The target is a polymerase beta nucleotidyltransferase domain-containing protein from Candidatus Desantisbacteria.

Target sequence: MKSKFVFTEDQKKDINEIGQNCNLQFIILYGSFATNHAREDSDMDIAVKGYKEISFQEILDIFDSLSRLFPGKNLDVKSLHKVDPFFRFQVMRDGILLYGNKTDYLDFKAYAYRDYQESKSLLRLQSQLVEKRLSYLKGLYD

Starting nanobody, numbered sequentially along the chain: QVQLVESGGGLVQAGGSLRLSCAASGSSVSLDLVGWYRQAPGKQRELVAAIRDNGNSLYADSVKGRFTLSRDNAKNTVYLQMNSLKPEDTAVYYCNVRGRGEYWGQGTQVTVSS

Co-folded model of the target and the binder:
Amino acid sequence: MKSKFVFTEDQKKDINEIGQNCNLQFIILYGSFATNHAREDSDMDIAVKGYKEISFQEILDIFDSLSRLFPGKNLDVKSLHKVDPFFRFQVMRDGILLYGNKTDYLDFKAYAYRDYQESKSLLRLQSQLVEKRLSYLKGLYD
Amino acid sequence: QVQLVESGGGLVQAGGSLRLSCAASGSSVSLDLVGWYRQAPGKQRELVAAIRDNGNSLYADSVKGRFTLSRDNAKNTVYLQMNSLKPEDTAVYYCNVRGRGEYWGQGTQVTVSS
Repeated sequence: MKSKFVFTEDQKKDINEIGQNCNLQFIILYGSFATNHAREDSDMDIAVKGYKEISFQEILDIFDSLSRLFPGKNLDVKSLHKVDPFFRFQVMRDGILLYGNKTDYLDFKAYAYRDYQESKSLLRLQSQLVEKRLSYLKGLYD
Repeated sequence: QVQLVESGGGLVQAGGSLRLSCAASGSSVSLDLVGWYRQAPGKQRELVAAIRDNGNSLYADSVKGRFTLSRDNAKNTVYLQMNSLKPEDTAVYYCNVRGRGEYWGQGTQVTVSS
């Protein structure tokens, strides 16, 4: 049986404070810690989303603040702004909300699922159109 | 007190490479979080890349795939390997260390000619 990672009450309070101070919409635990597959050397994966795009300086400041809460952990912080639809989908599928409004989170999760499905369908169509064009061109020259 | 020694700047042709170093002089200095910033003439200082004491690193989109951070804890030094340099990378590069305090280096000039 895999052990569940548990946040202390002080950590929960500090995460809430970081979310408020950095004007974040969501702080999300994902990856092995969220799925209870974490090993001793596993990274602790955190995704963040703001109401506006988060600058790289802001990501560094969030990273620094969160790192202080989890000494001895290899922390990784990623923005959900302008990311690959598949990555966003994975985060929202496996993630645990640490900070943010629950209703807005569920709405964003639904968006992430829809966006991934639409991007997958578009890529499939593009591939089919490329193959159709290549086949046509091949027929002209063979 | 921490004194930071930056080195490795210079003039290079576009497409070339440089390696910047940030070393803490003196004994027992901890480089908990090291950031590289740059400031081009007439622009604000901007964060380029950062590395934690555990090796985890972050990169600005403008340098991802071209710049690589590394650290040598035995030498208490952080390196920024800058490859495929572009004229847009021309700036004074500053090392910033956060830990028990915040410290800045004096900067090293990087000039990339076309």

All structures and effects described here come from computational predictions, not measurements.

## Round 1: V29I and N54D

After V29I and N54D, predicted binding is better than that of the starting sequence. Position 29, in CDR1, has no stable contact with the target as either residue, and CDR2 position 54 loses its hydrogen bond to target Asn74.

Elsewhere, binder Arg52 gains a salt bridge with target Asp64 and contact with Ser67, though it also nears the like-charged Arg68. Binder Arg98 loses its own bridge to Asp64, and Leu33 loses contact with target Phe63. This rearrangement may explain the gain, but neither mutation can be credited alone. Both are carried forward into the parent sequence.

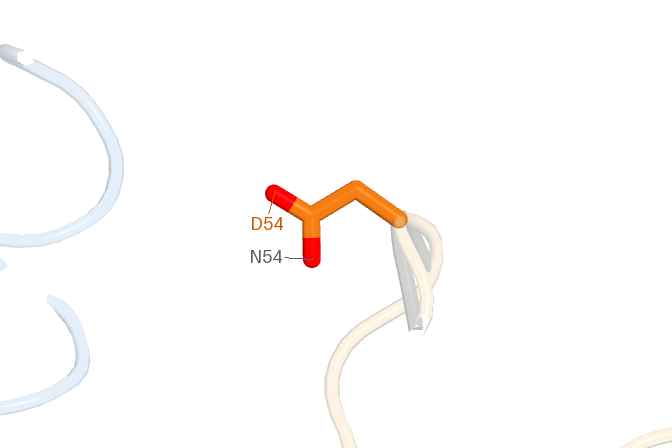
N54D, with the old binder laid onto the new pose, the old side chain gray and the new one orange; target residues, blue in these close-ups, are too distant to be drawn. Only one of the repeated predictions is pictured each time, with dashes for its possible hydrogen bonds; the text goes by what most predictions agree on, which may be fewer bonds.

## Round 2: G99S

The G99S variant is predicted to bind the target about as well as the parent sequence. Neither glycine nor serine makes a lasting target contact at this CDR3 position, so the added hydroxyl apparently has little to offer. Gly99 stays.

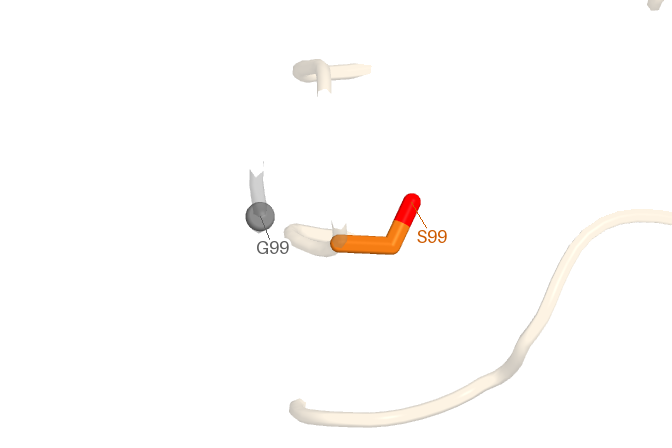
G99S, with no target residue close enough to be drawn.

## Round 3: L33M, R52M and S57D

L33M, R52M and S57D together likely make a far poorer binder than the parent sequence. The model cannot place the variant reliably. In the parent sequence, CDR1 Leu33 rests against Leu60 and Asp64 on the target's helical surface, while Ser57 only grazes target Phe63 and Leu75. Methionine cannot replace Arg52's salt bridge, and Asp57 adds charge near hydrophobic residues. Either could contribute, and all three mutations are dropped.

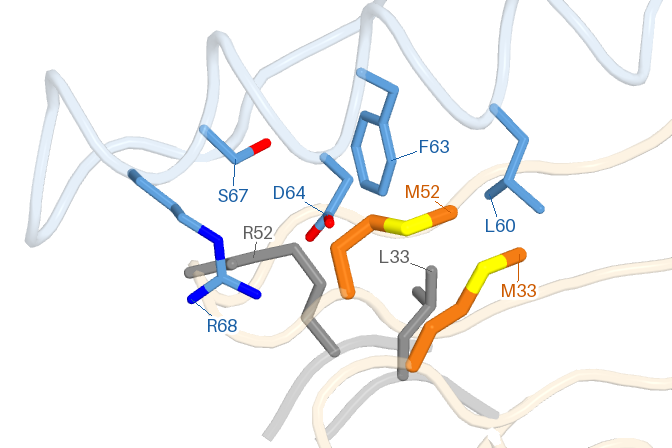
R52M and L33M, with the variant laid onto the earlier pose beside target Leu60, Phe63, Asp64, Ser67 and Arg68.

## Round 4: L33F, S57F and L58I

The predicted effect of L33F, S57F and L58I on binding is strongly detrimental. No dependable binding geometry emerges. Binder Leu58, in CDR2, normally sits against a hydrophobic patch formed by target Phe56, Ile59, Leu60 and Phe63. Isoleucine keeps that chemistry but branches closer to the backbone, while the two phenylalanines add bulk. A shape mismatch is plausible, though its source is unresolved. None is kept.

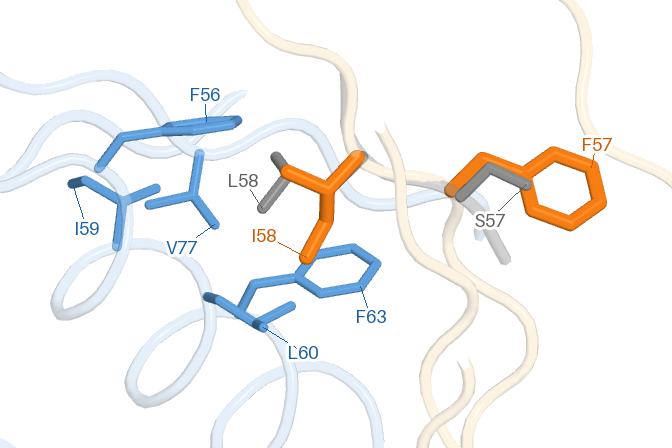
L58I and S57F, with the variant laid onto the earlier pose beside target Phe56, Ile59, Leu60, Phe63 and Val77.

## Round 5: L33W

According to the structural model, L33W sharply decreases binding to the target. This mutation alone leaves the binder without a credible placement. Tryptophan is hydrophobic like leucine, but its rigid double ring is probably too large for the space beside target Leu60 and Asp64. Leu33 stays.

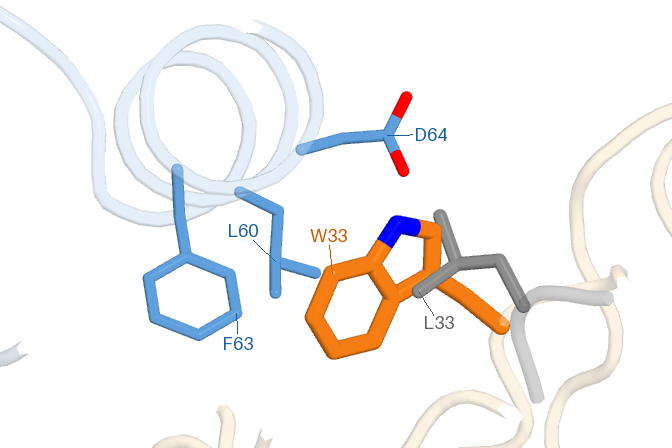
L33W beside target Leu60, Phe63 and Asp64.

## Round 6: S57T

Predicted binding after S57T is better than that of the parent sequence. Threonine, like serine, only brushes target Phe63 and Leu75, but binder Arg52 gains a hydrogen bond to the backbone of target Asp64. The benefit may therefore be indirect, with the branched side chain steadying CDR2. S57T joins the parent sequence.

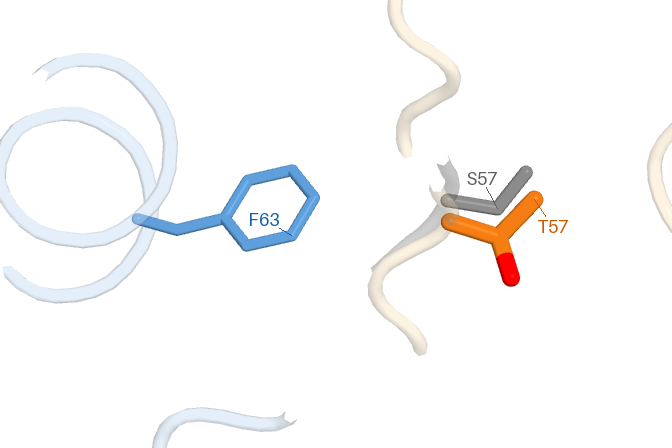
S57T beside target Phe63.

## Round 7: A50K, R52V and L58P

The variant with A50K, R52V and L58P is predicted to bind the target far worse. Its position on the target becomes uncertain. Lysine puts a long, charged side chain where the small CDR2 Ala50 meets target Leu60. Valine cannot reproduce Arg52's bonds to target Asp64, and proline constrains the backbone where Leu58 covers the hydrophobic patch. Any of these could be responsible, and all are discarded.

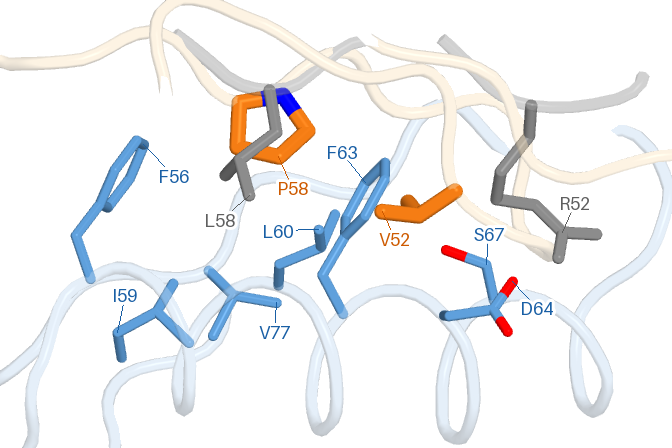
R52V and L58P, with the variant laid onto the earlier pose beside target Phe56, Ile59, Leu60, Phe63, Asp64, Ser67 and Val77.

## Round 8: R52K, N56D and Y59F

R52K, N56D and Y59F likely yield a much poorer binder than the parent sequence. Although the changes look conservative, the model finds no convincing complex. Lysine keeps Arg52's charge but lacks its flat, multi-donor guanidinium group.

Binder Asn56 lies against target Phe63 and Asn74 and hydrogen bonds to Ser67 and the backbone of Leu75. Aspartate cannot donate such bonds through its side chain. Binder Tyr59 only skims target Phe56, so its lost hydroxyl seems the less likely cause. The parent sequence is unchanged.

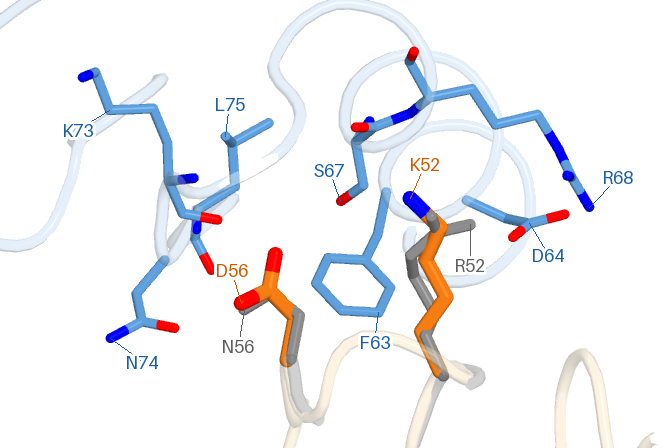
R52K and N56D, with the variant laid onto the earlier pose beside target Phe63, Asp64, Ser67, Arg68, Lys73, Asn74 and Leu75.

## Round 9: L33Y and N56L

The computed effect of L33Y and N56L on binding is detrimental. The binder adopts a different pose, with Tyr33 against target Phe56, Ile59, Leu60 and Phe63, and Leu56 against target Phe56. Asn56's hydrogen bonds are gone. An aromatic ring can evidently sit at position 33 in another arrangement, but its hydrophobic contacts do not seem to repay what is lost. Neither mutation is kept.

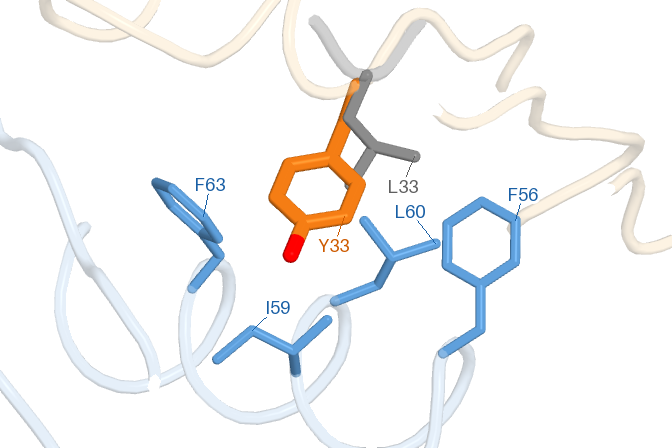
L33Y, with the old binder laid onto the new pose beside target Phe56, Ile59, Leu60 and Phe63.

## Round 10: D54S, T57S and R100S

In the model, D54S, T57S and R100S decrease binding to the target. Ser54 gains a faint contact with target Asn74, position 57 loses its light contacts, and CDR3 position 100 stays out of steady reach. Binder Arg52 also loses the backbone hydrogen bond that arrived with S57T. This fits a preference for Thr57, though the other mutations may contribute. All three are dropped.

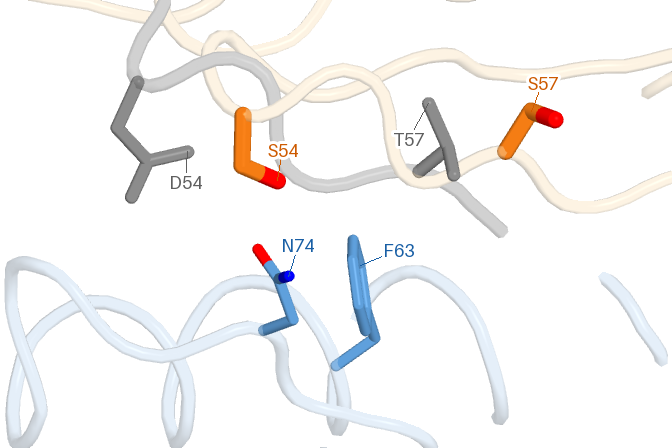
T57S and D54S beside target Phe63 and Asn74.

## Round 11: Y59V

Predicted binding after Y59V is on par with that of the parent sequence. Valine makes only marginal contact with target Phe56, just as tyrosine does, suggesting that the ring adds little to the interface. The parent sequence keeps Tyr59.

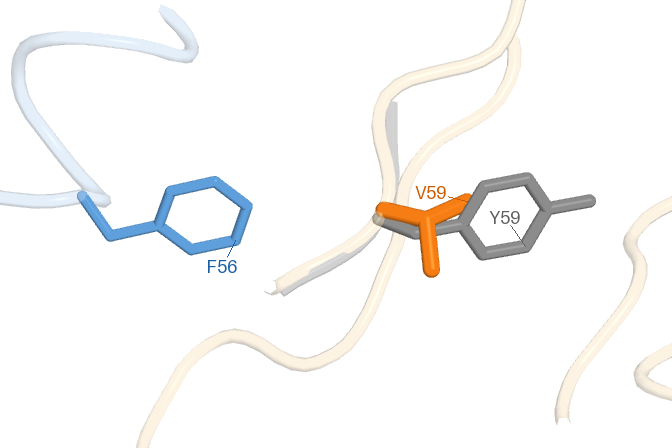
Y59V beside target Phe56.

## Round 12: D53L, Y59V and R98K

The variant with D53L, Y59V and R98K is predicted to bind the target better. CDR2 position 53 has no persistent contact before or after, and Val59 again just brushes target Phe56. In CDR3, Arg98's salt bridge with target Asp61 gives way to light contacts from Lys98 with Gln57 and Asp61.

These contacts do not explain the gain. Y59V is neutral alone, which points to D53L, R98K or the combination. All three enter the parent sequence.

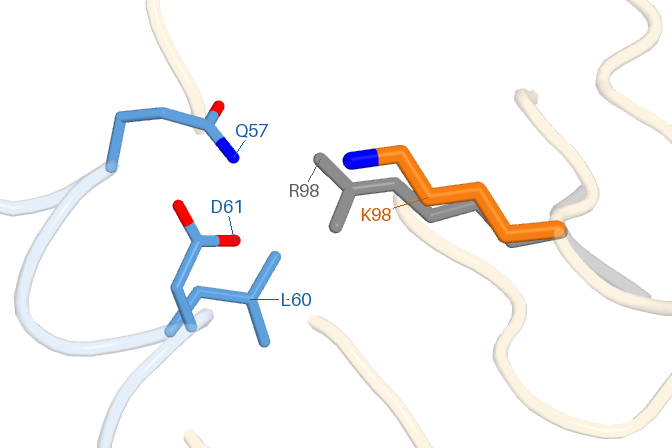
R98K beside target Gln57, Leu60 and Asp61.

## Round 13: L33F, N56H and L58F

L33F, N56H and L58F likely give a far poorer binder than the parent sequence. The variant has no trustworthy modelled pose. Rings replace both interface leucines as well as Asn56, which now hydrogen bonds to the backbone of target Lys73 while lying against Phe63 and Asn74. Crowding is a reasonable guess, though no single ring can be blamed. None is retained.

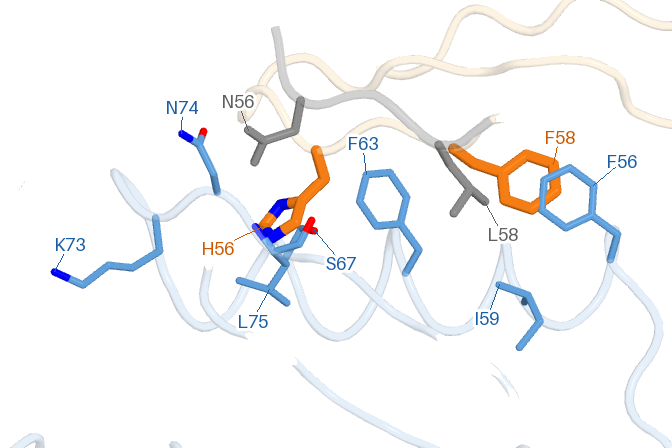
L58F and N56H, with the variant laid onto the earlier pose beside target Phe56, Ile59, Phe63, Ser67, Lys73, Asn74 and Leu75.

## Round 14: N56S and L58D

The expected effect of N56S and L58D on binding is strongly detrimental. The model cannot settle on a complex. Aspartate at position 58 would press a charge into the target's hydrophobic patch, which is usually costly, and serine may be too short to reach the backbone of target Lys73. Both are dropped.

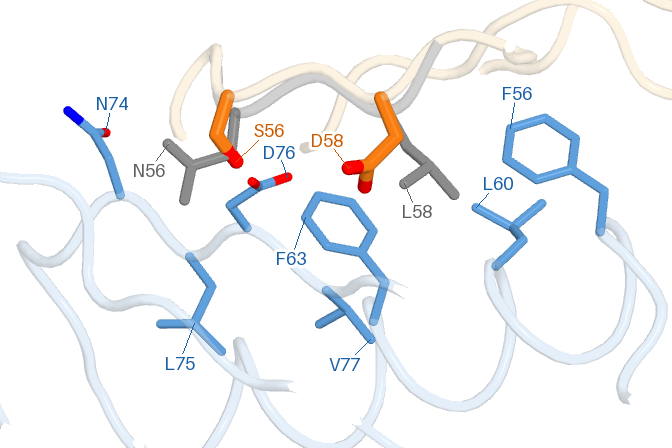
L58D and N56S, with the variant laid onto the earlier pose beside target Phe56, Leu60, Phe63, Asn74, Leu75, Asp76 and Val77.

## Round 15: R52K, L58F and K98R

According to the structural model, R52K, L58F and K98R greatly decrease binding to the target. No reliable pose is found. Arg98 is compatible with the pose in earlier designs, so suspicion falls mainly on the other two. Lysine may not match Arg52's fit against target Phe63, Asp64 and Ser67, and phenylalanine may overfill Leu58's space. The parent sequence stands.

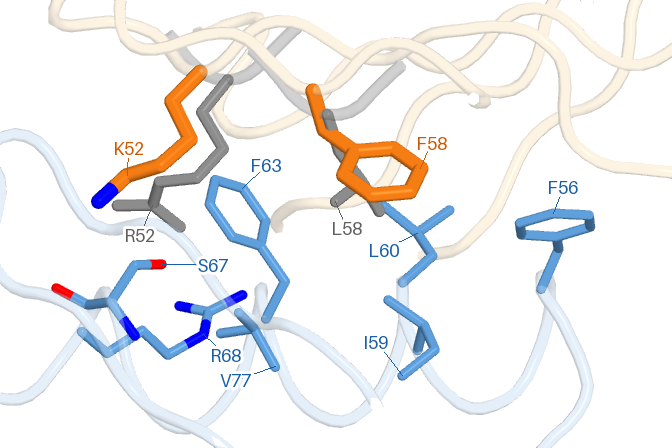
L58F and R52K beside target Phe56, Ile59, Leu60, Phe63, Ser67, Arg68 and Val77.

## Round 16: A50D and N56S

Predicted binding after A50D and N56S is far worse than that of the parent sequence. The binder's placement is again unresolved. Aspartate brings a charge to Ala50's nonpolar contact with target Leu60, while serine shortens the side chain reaching toward the target's Lys73–Asn74 loop. Their effects cannot be separated, and neither is kept.

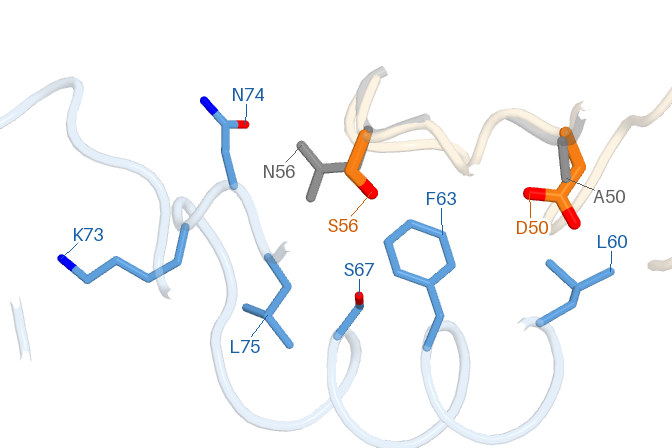
N56S and A50D, with the variant laid onto the earlier pose beside target Leu60, Phe63, Ser67, Lys73, Asn74 and Leu75.

## Round 17: S28G and S30T

The variant with S28G and S30T is predicted to bind the target about the same. Neither CDR1 position engages the target consistently before or after, which probably explains the tolerance. Both serines stay.

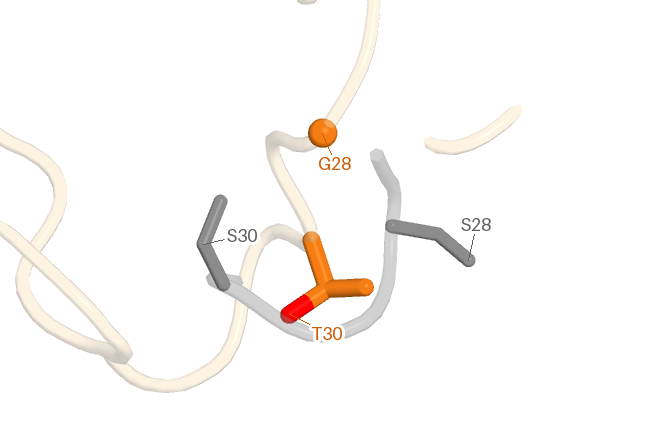
S28G and S30T, with the old binder laid onto the new pose and no target residue close enough to be drawn.

## The resulting design

The best design comes from round 12 and carries V29I, D53L, N54D, S57T, Y59V and R98K. It is predicted to bind far better than the starting nanobody, with moderate confidence in the modelled interface.

Final sequence: QVQLVESGGGLVQAGGSLRLSCAASGSSISLDLVGWYRQAPGKQRELVAAIRLDGNTLVADSVKGRFTLSRDNAKNTVYLQMNSLKPEDTAVYYCNVKGRGEYWGQGTQVTVSS

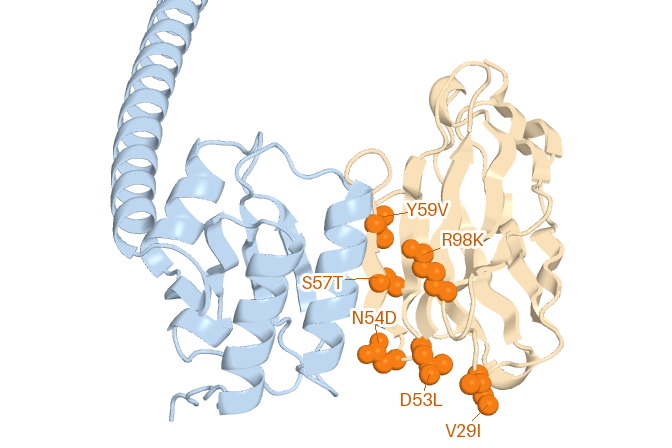
The whole final complex, with the target pale blue, the binder pale orange and side chains that differ from the start as orange spheres.

## What this target wants from a binder

The predictions favor close-fitting nonpolar side chains against the target's helical patch of Phe56, Ile59, Leu60 and Phe63. Binder Leu58 spans this patch, while Leu33 and Ala50 meet Leu60. The framework contributes too, although these positions are not varied: Leu47 and Ala60 contact target Phe56, and Tyr37 hydrogen bonds to target Gln57.

Around the patch, the predictions favor Arg52 for its salt bridge with target Asp64, and Asn56 for a compact amide that can bond to the target backbone. Two like-charge pairings remain, binder Arg52 near target Arg68 and binder Lys64 near target Lys78, and their cost is unknown.

The models argue against bulky rings at position 33, charges at 50 or 58, and replacing Arg52, Asn56 or Leu58 even with similar residues. Only L33W is tested alone, so the other warnings rest on combinations. The predicted gains come from leaving these core residues intact and adjusting positions at or beyond the edge of the interface, most clearly with threonine at 57.